The target was the UPF0235 protein GR183_08845 from Stappia sediminis, or possibly one domain of it. Its site lay across several loops and the adjoining strands and helix.

Target sequence: MVVTISSACPWQETGDGLRLFLRVTPKAAKDGIDGIKTLDDGRKVVLVRVRAIPDKGAANKAVCTVVAKALGVAKSSVALESGSTSRFKTLRIDGDAQQIAASLTALAGSC

Starting 69-residue minibinder: HNQNFEDPAGYIWTRRAMRLVLRWYLKDVGLSPEAALREFREDYADFAEAFGEERFEALARQVIAEILQ

All structures and binding outcomes here came from computation, and none was measured. The starting design, which could not be placed reliably on the target, served as the first working design.

Round 1 tested A17D in the binder's first helix, where the alanine had no defined partner. Following this change, the target was predicted to be bound far better than by the working design. D17 lay against target K27 and formed a salt bridge with it, a charge pairing that probably helped fix the binder's position. A17D was carried forward.

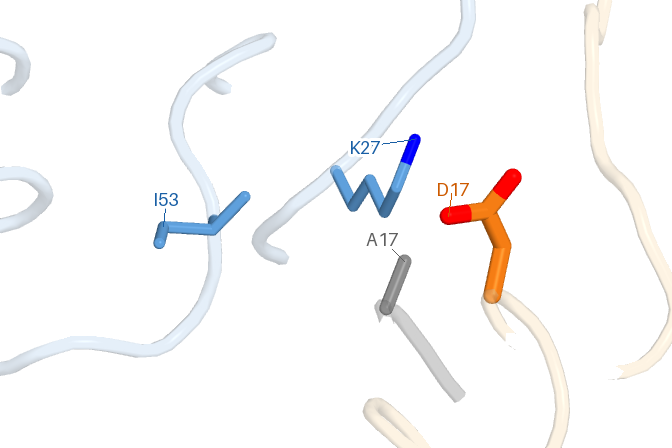
A17D beside target K27 and I53, with the old side chain gray, the new one orange and target residues blue. Dashes in these pictures mark polar contacts in a single prediction; the text follows the consensus of the predictions, so the two can differ.

Round 2 tested G10Q+I12P+L20V. Binder loop residues G10 and I12 had grazed target A29 and K27, respectively, while L20 in the first helix rested on target P54. This variant was a much weaker predicted binder than the working design. P12 and V20 kept those contacts, but Q10 found no lasting partner. Binder Y11 left target A28 and A29, and binder F47 moved against the latter. Replacing a flexible glycine and adding a rigid proline may have distorted the loop.

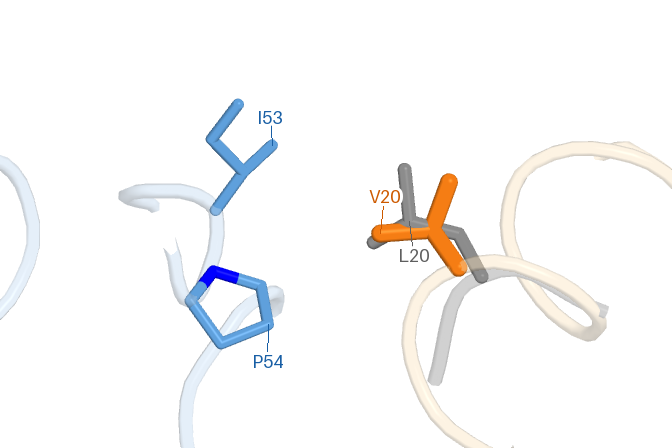
L20V with target I53 and P54.

Round 3 tested V29N+L31R+D43N. V29, in the first helix, had brushed target R87, and loop residue L31 had no regular contact. D43, in the second helix, had salt bridges to target R23 and R87 and a backbone hydrogen bond to target R49. With these changes, computed binding came out stronger than for the working design.

N29 met target S86 and hydrogen-bonded to the backbone and side chain of target R87, while R31 lay against that arginine despite their like charges. N43 hydrogen-bonded to target R23 and touched target T25. Binder I12, W24 and Y25 also gained contacts. New hydrogen bonds may have outweighed the lost salt bridges, though no change could be credited alone. All three were kept.

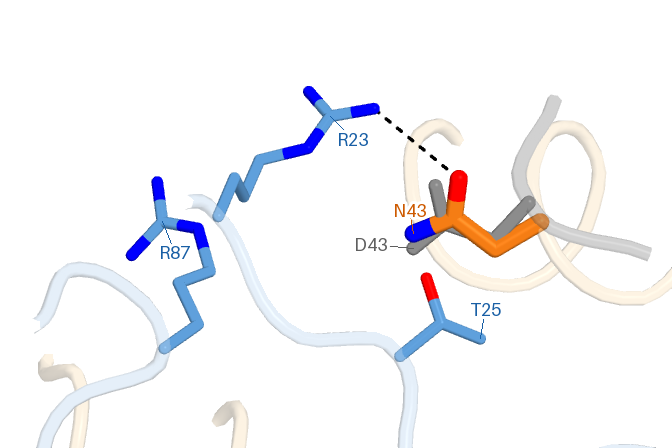
D43N with target R23, T25 and R87.

Round 4 tested Y11K+V21H. Y11 in the binder loop had leaned on target A29, and V21 in the first helix on target P54. Modelled binding worsened sharply, and the complex had no reliable arrangement. Both changes brought more polar groups to nonpolar partners, which may have been costly.

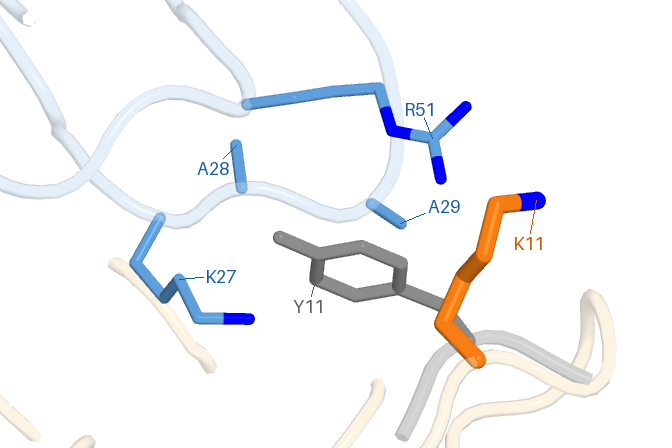
Y11K laid onto the earlier design's pose, with target K27, A28, A29 and R51.

Round 5 tested W13N+Y25E+E39R. Loop residue W13 had lain along target K27 and hydrogen-bonded to its backbone. Y25 in the first helix and E39 in the second both touched target R87, with E39 forming a salt bridge. Following these changes, the target was expected to be bound far worse than by the working design. No trustworthy placement emerged. Losing aromatic surface and reversing a charge beside the arginine were both plausible causes.

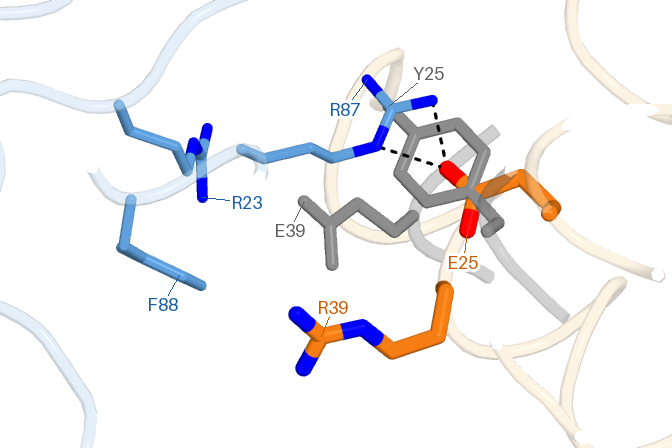
E39R and Y25E with target R23, R87 and F88.

Round 6 tested L20D+E39W+Y44W. L20 had lightly touched target I53 and P54, and E39 paired with target R87. Y44, in the second helix, sat against target T25 and hydrogen-bonded to the backbone of target P26. The variant was predicted to be a much weaker binder than the working design, with no settled position. It put a charge beside nonpolar residues and removed both an acid and the tyrosine hydroxyl, any of which could have mattered.

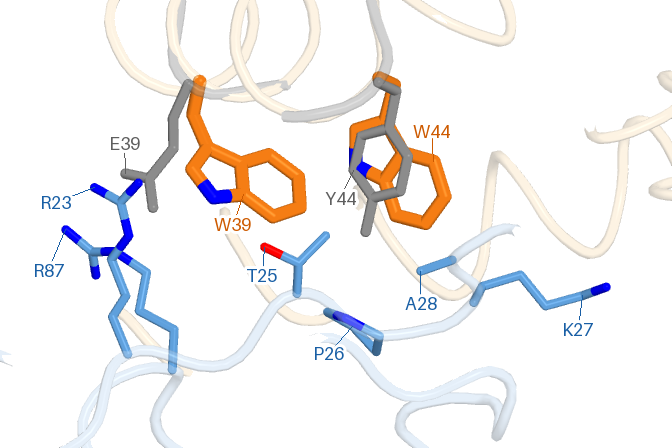
Y44W and E39W laid onto the earlier design's pose, with target R23, T25, P26 and R87 among the residues drawn.

Round 7 tested W24K+D46V+F47L. W24, in the first helix, had spanned target P26, P54, S86 and R87 and hydrogen-bonded to the backbone of target T85. In the second helix, D46 grazed target A29 and R49, and F47 covered target A28 and A29. With these changes, predicted binding came out far weaker than for the working design.

K24 kept the hydrogen bond and the arginine contact but left both prolines. V46 still grazed target A29, and L47 retained the phenylalanine's contacts. Binder D28 gained a salt bridge to target R87, while binder N29 lost its bond to that residue's backbone. A slender lysine probably could not replace the broad ring.

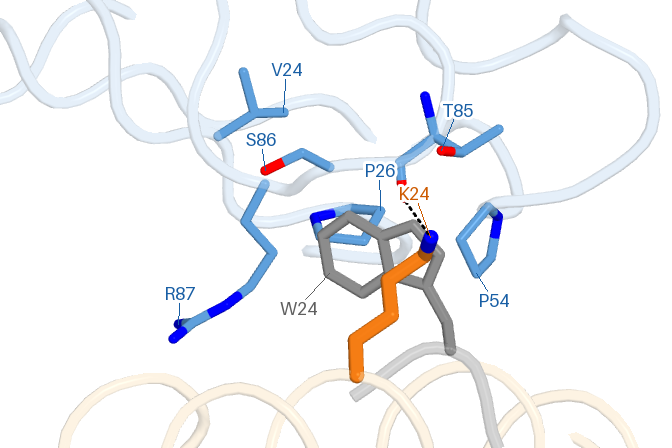
W24K with target V24, P26, P54, T85, S86 and R87.

Round 8 tested Y11I+W24H+Y44M, replacing the aromatic residues that met target A29, the target prolines and target T25, respectively. Computed binding worsened greatly, and the binder's placement became uncertain. Histidine offered a smaller ring, and methionine could not reproduce the tyrosine's hydrogen bond, but the individual costs could not be separated.

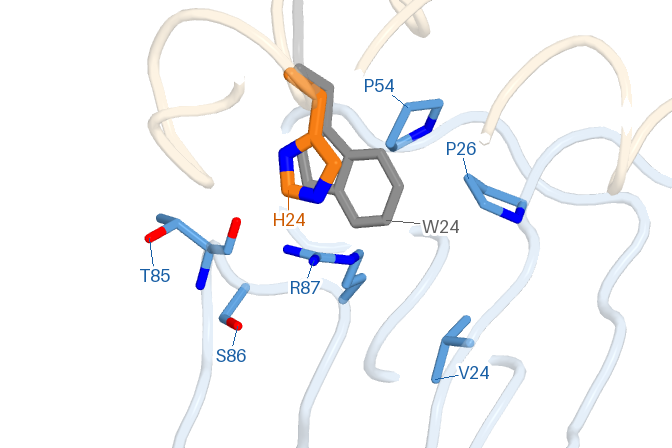
W24H laid onto the earlier design's pose, with target V24, P26, P54, T85, S86 and R87.

Round 9 tested W13D+V21I+N29Q. W13 had contacted target K27, V21 target P54, and N29 target S86 and R87. Following these changes, the target was predicted to be bound much worse than by the working design. There was no dependable pose to inspect. Losing the tryptophan may have hurt, as may the extra bulk at 21 or the longer reach at 29.

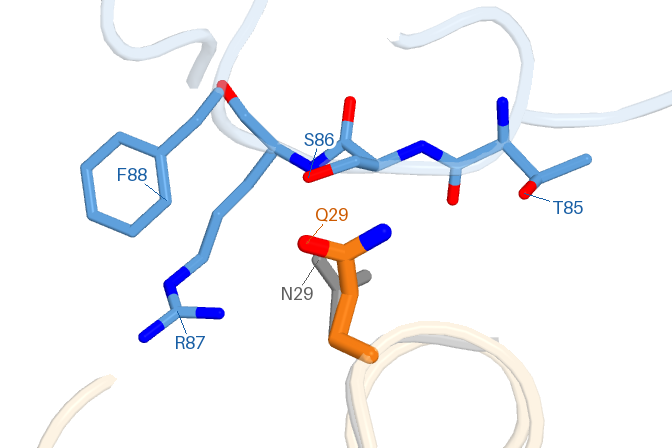
N29Q laid onto the earlier design's pose, with target T85, S86, R87 and F88.

Round 10 tested L20Y+E39L+Y44A. The old residues had supplied, in order, a light touch on target I53 and P54, a salt bridge to target R87, and contacts with target T25 and P26. This variant was a far weaker modelled binder than the working design and could not be positioned with confidence. As in round 6, the acid and the tyrosine went together, so either loss, or the bulky ring at 20, could have been responsible.

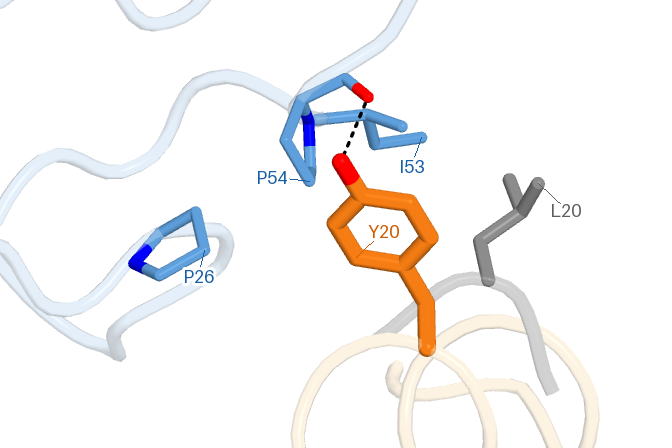
L20Y with target P26, I53 and P54.

Round 11 tested I12V, at a loop residue whose backbone had hydrogen-bonded to target K27. With this change, expected binding came out about equal to that of the working design. V12 made no persistent contact, suggesting that neither the bond nor the extra methyl group contributed much. The working design kept I12.

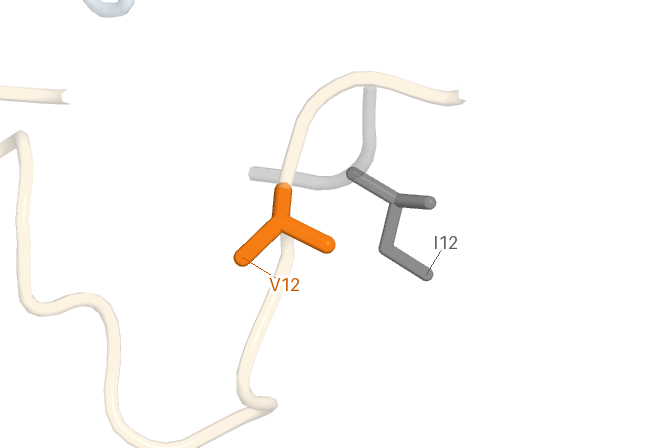
I12V, with no target residue close enough to be drawn.

Round 12 tested W24I, replacing the ring that lay between the target prolines and the target's T85 to R87 loop. Predicted binding worsened by a large margin, and no reliable pose remained. This single change showed that hydrophobicity alone was insufficient. The tryptophan's breadth probably mattered, though a beta-branched residue may also have suited the helix less well.

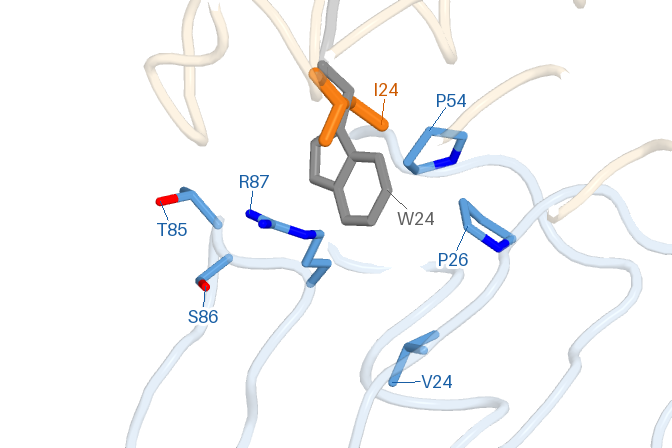
W24I laid onto the earlier design's pose, with target V24, P26, P54, T85, S86 and R87.

Round 13 tested W24L+E39P, altering the same tryptophan and the acid paired with target R87. Following these changes, the target was computed to be bound worse than by the working design. L24 touched target P26 and T85 through R87 but lost target P54 and the hydrogen bond, while P39 only skimmed the arginine. Binder R16 gained a salt bridge to target D55, and binder D28 hydrogen-bonded to target S86 and R87. Leucine seemed a partial substitute, and proline may have strained the second helix.

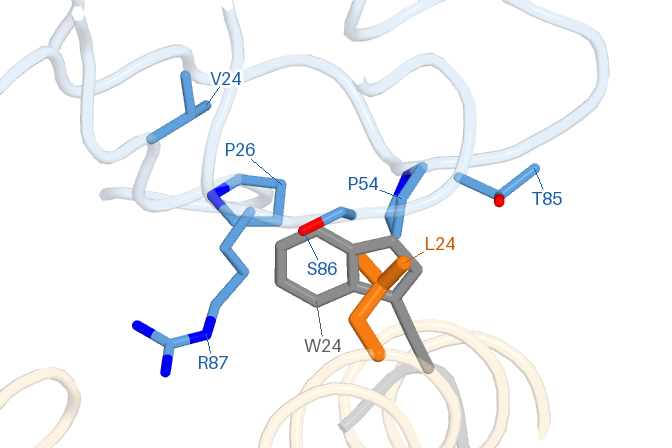
W24L with target V24, P26, P54, T85, S86 and R87.

Round 14 tested Y11R+D28S+E42D. Y11 had touched target A29, D28 in the first helix target T85, and E42 in the second helix had a salt bridge to target K37. The variant was a weaker predicted binder than the working design. R11 reached target A28, A29 and the backbone of target K27, and S28 hydrogen-bonded to the backbone of target R87. The shorter D42 lost its partner, and binder W13 and W24 lost hydrogen bonds. These losses apparently outweighed the gains.

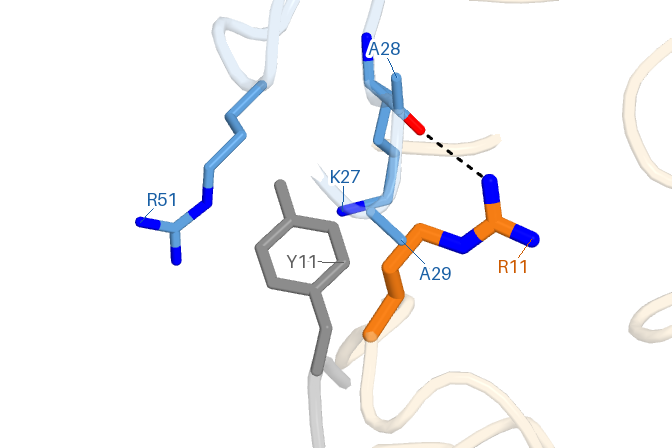
Y11R with target K27, A28, A29 and R51.

Round 15 tested R31Y, at the loop arginine that lay against the like-charged target R87. With this change, modelled binding came out weaker than for the working design. Y31 hydrogen-bonded to target R87, but binder N29 lost its bond to that side chain, binder E39 fitted against it less closely, and binder N43 lost its bond to target R23. The ring may have disturbed the surrounding polar network.

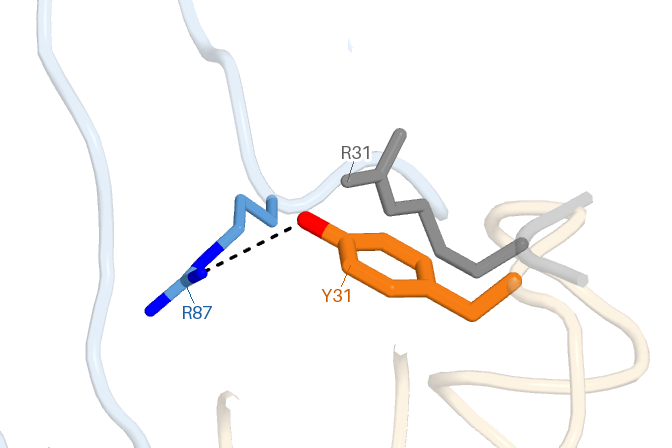
R31Y with target R87.

Round 16 tested R31D+F47T. R31 again started beside target R87, and F47 against target A28 and A29. Predicted binding improved. Neither new residue held a lasting contact, but binder Y11 gained a hydrogen bond to the backbone of target K27, binder R16 paired with target D55, and binder V21 reached target P26. Binder W13 and W24 lost their hydrogen bonds.

Relief of repulsion was an incomplete explanation, since R31Y had also removed the positive charge. A small acid may have suited the basic surroundings better, or the smaller T47 may have let the binder settle differently. Both changes were carried forward.

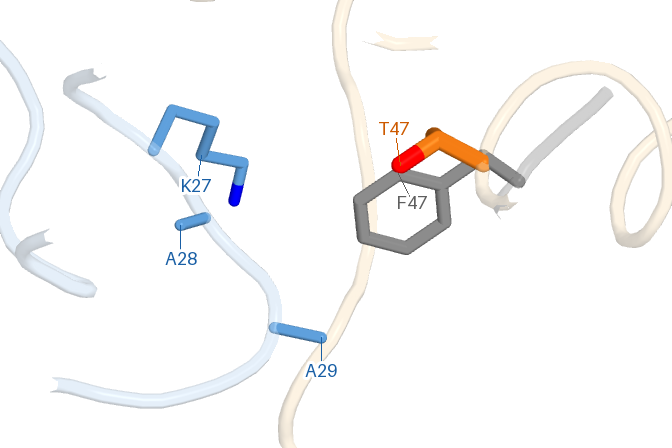
F47T with target K27, A28 and A29.

Round 17 tested E6P+W13F+D28E. In the binder loop, E6 had brushed target A29 and W13 rested on target K27. D28 now contacted target S86, R87 and F88, hydrogen-bonding to the serine and the arginine backbone and forming a salt bridge. Following these changes, the target was expected to be bound far worse than by the working design.

P6 touched target K30, and F13 stayed on target K27. E28 kept the polar bonds but no longer fitted against target S86 and F88, while binder Y11 and V21 lost some packing. The longer acid may have pushed the helix outward, although the loop changes could also have contributed.

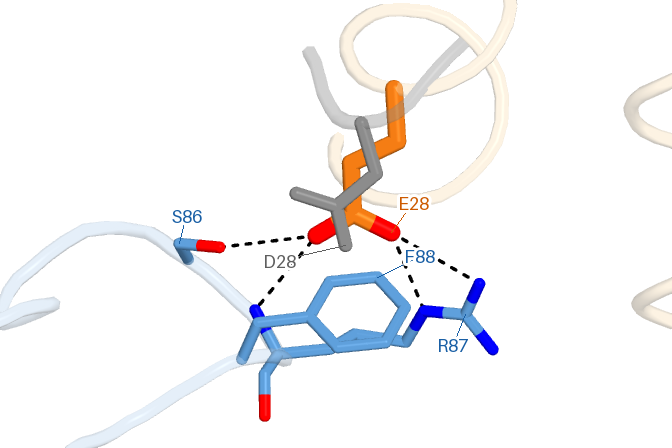
D28E with target S86, R87 and F88.

The best design overall came from round 16 and carried A17D+V29N+L31D+D43N+F47T relative to the start. It was predicted to bind far better than the starting design, with a confidently modelled interface.

Final sequence: HNQNFEDPAGYIWTRRDMRLVLRWYLKDNGDSPEAALREFRENYADTAEAFGEERFEALARQVIAEILQ

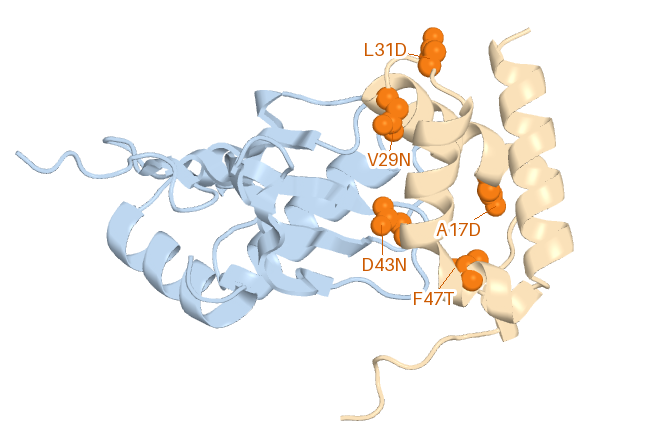
The whole final complex, with the target pale blue, the binder pale orange and side chains that differ from the start as orange spheres.

The predictions most clearly favored two binder residues, each tested alone: an aspartate at 17 to pair with target K27, and a tryptophan at 24 to span target P26, P54 and the T85 to R87 loop. With less direct evidence, they favored aromatic Y11 and W13 along the target K27 loop, nonpolar L20 and V21 against target P54, and Y44 at target T25 and P26. Around target R87, the preferred set was Y25, a short acid at 28 and E39. Binder R16 paired with target D55, and the binder's own K27 hydrogen-bonded to target T85.

The models also preferred asparagines at 29 and 43, aspartate at 31 and threonine at 47, but only as tested in groups, and none was among the final direct contacts. They argued against shrinking W24 or placing tyrosine at 31 and, more tentatively, against prolines in the binder's early loop, polar residues facing target P54, and removing the acids beside target R87.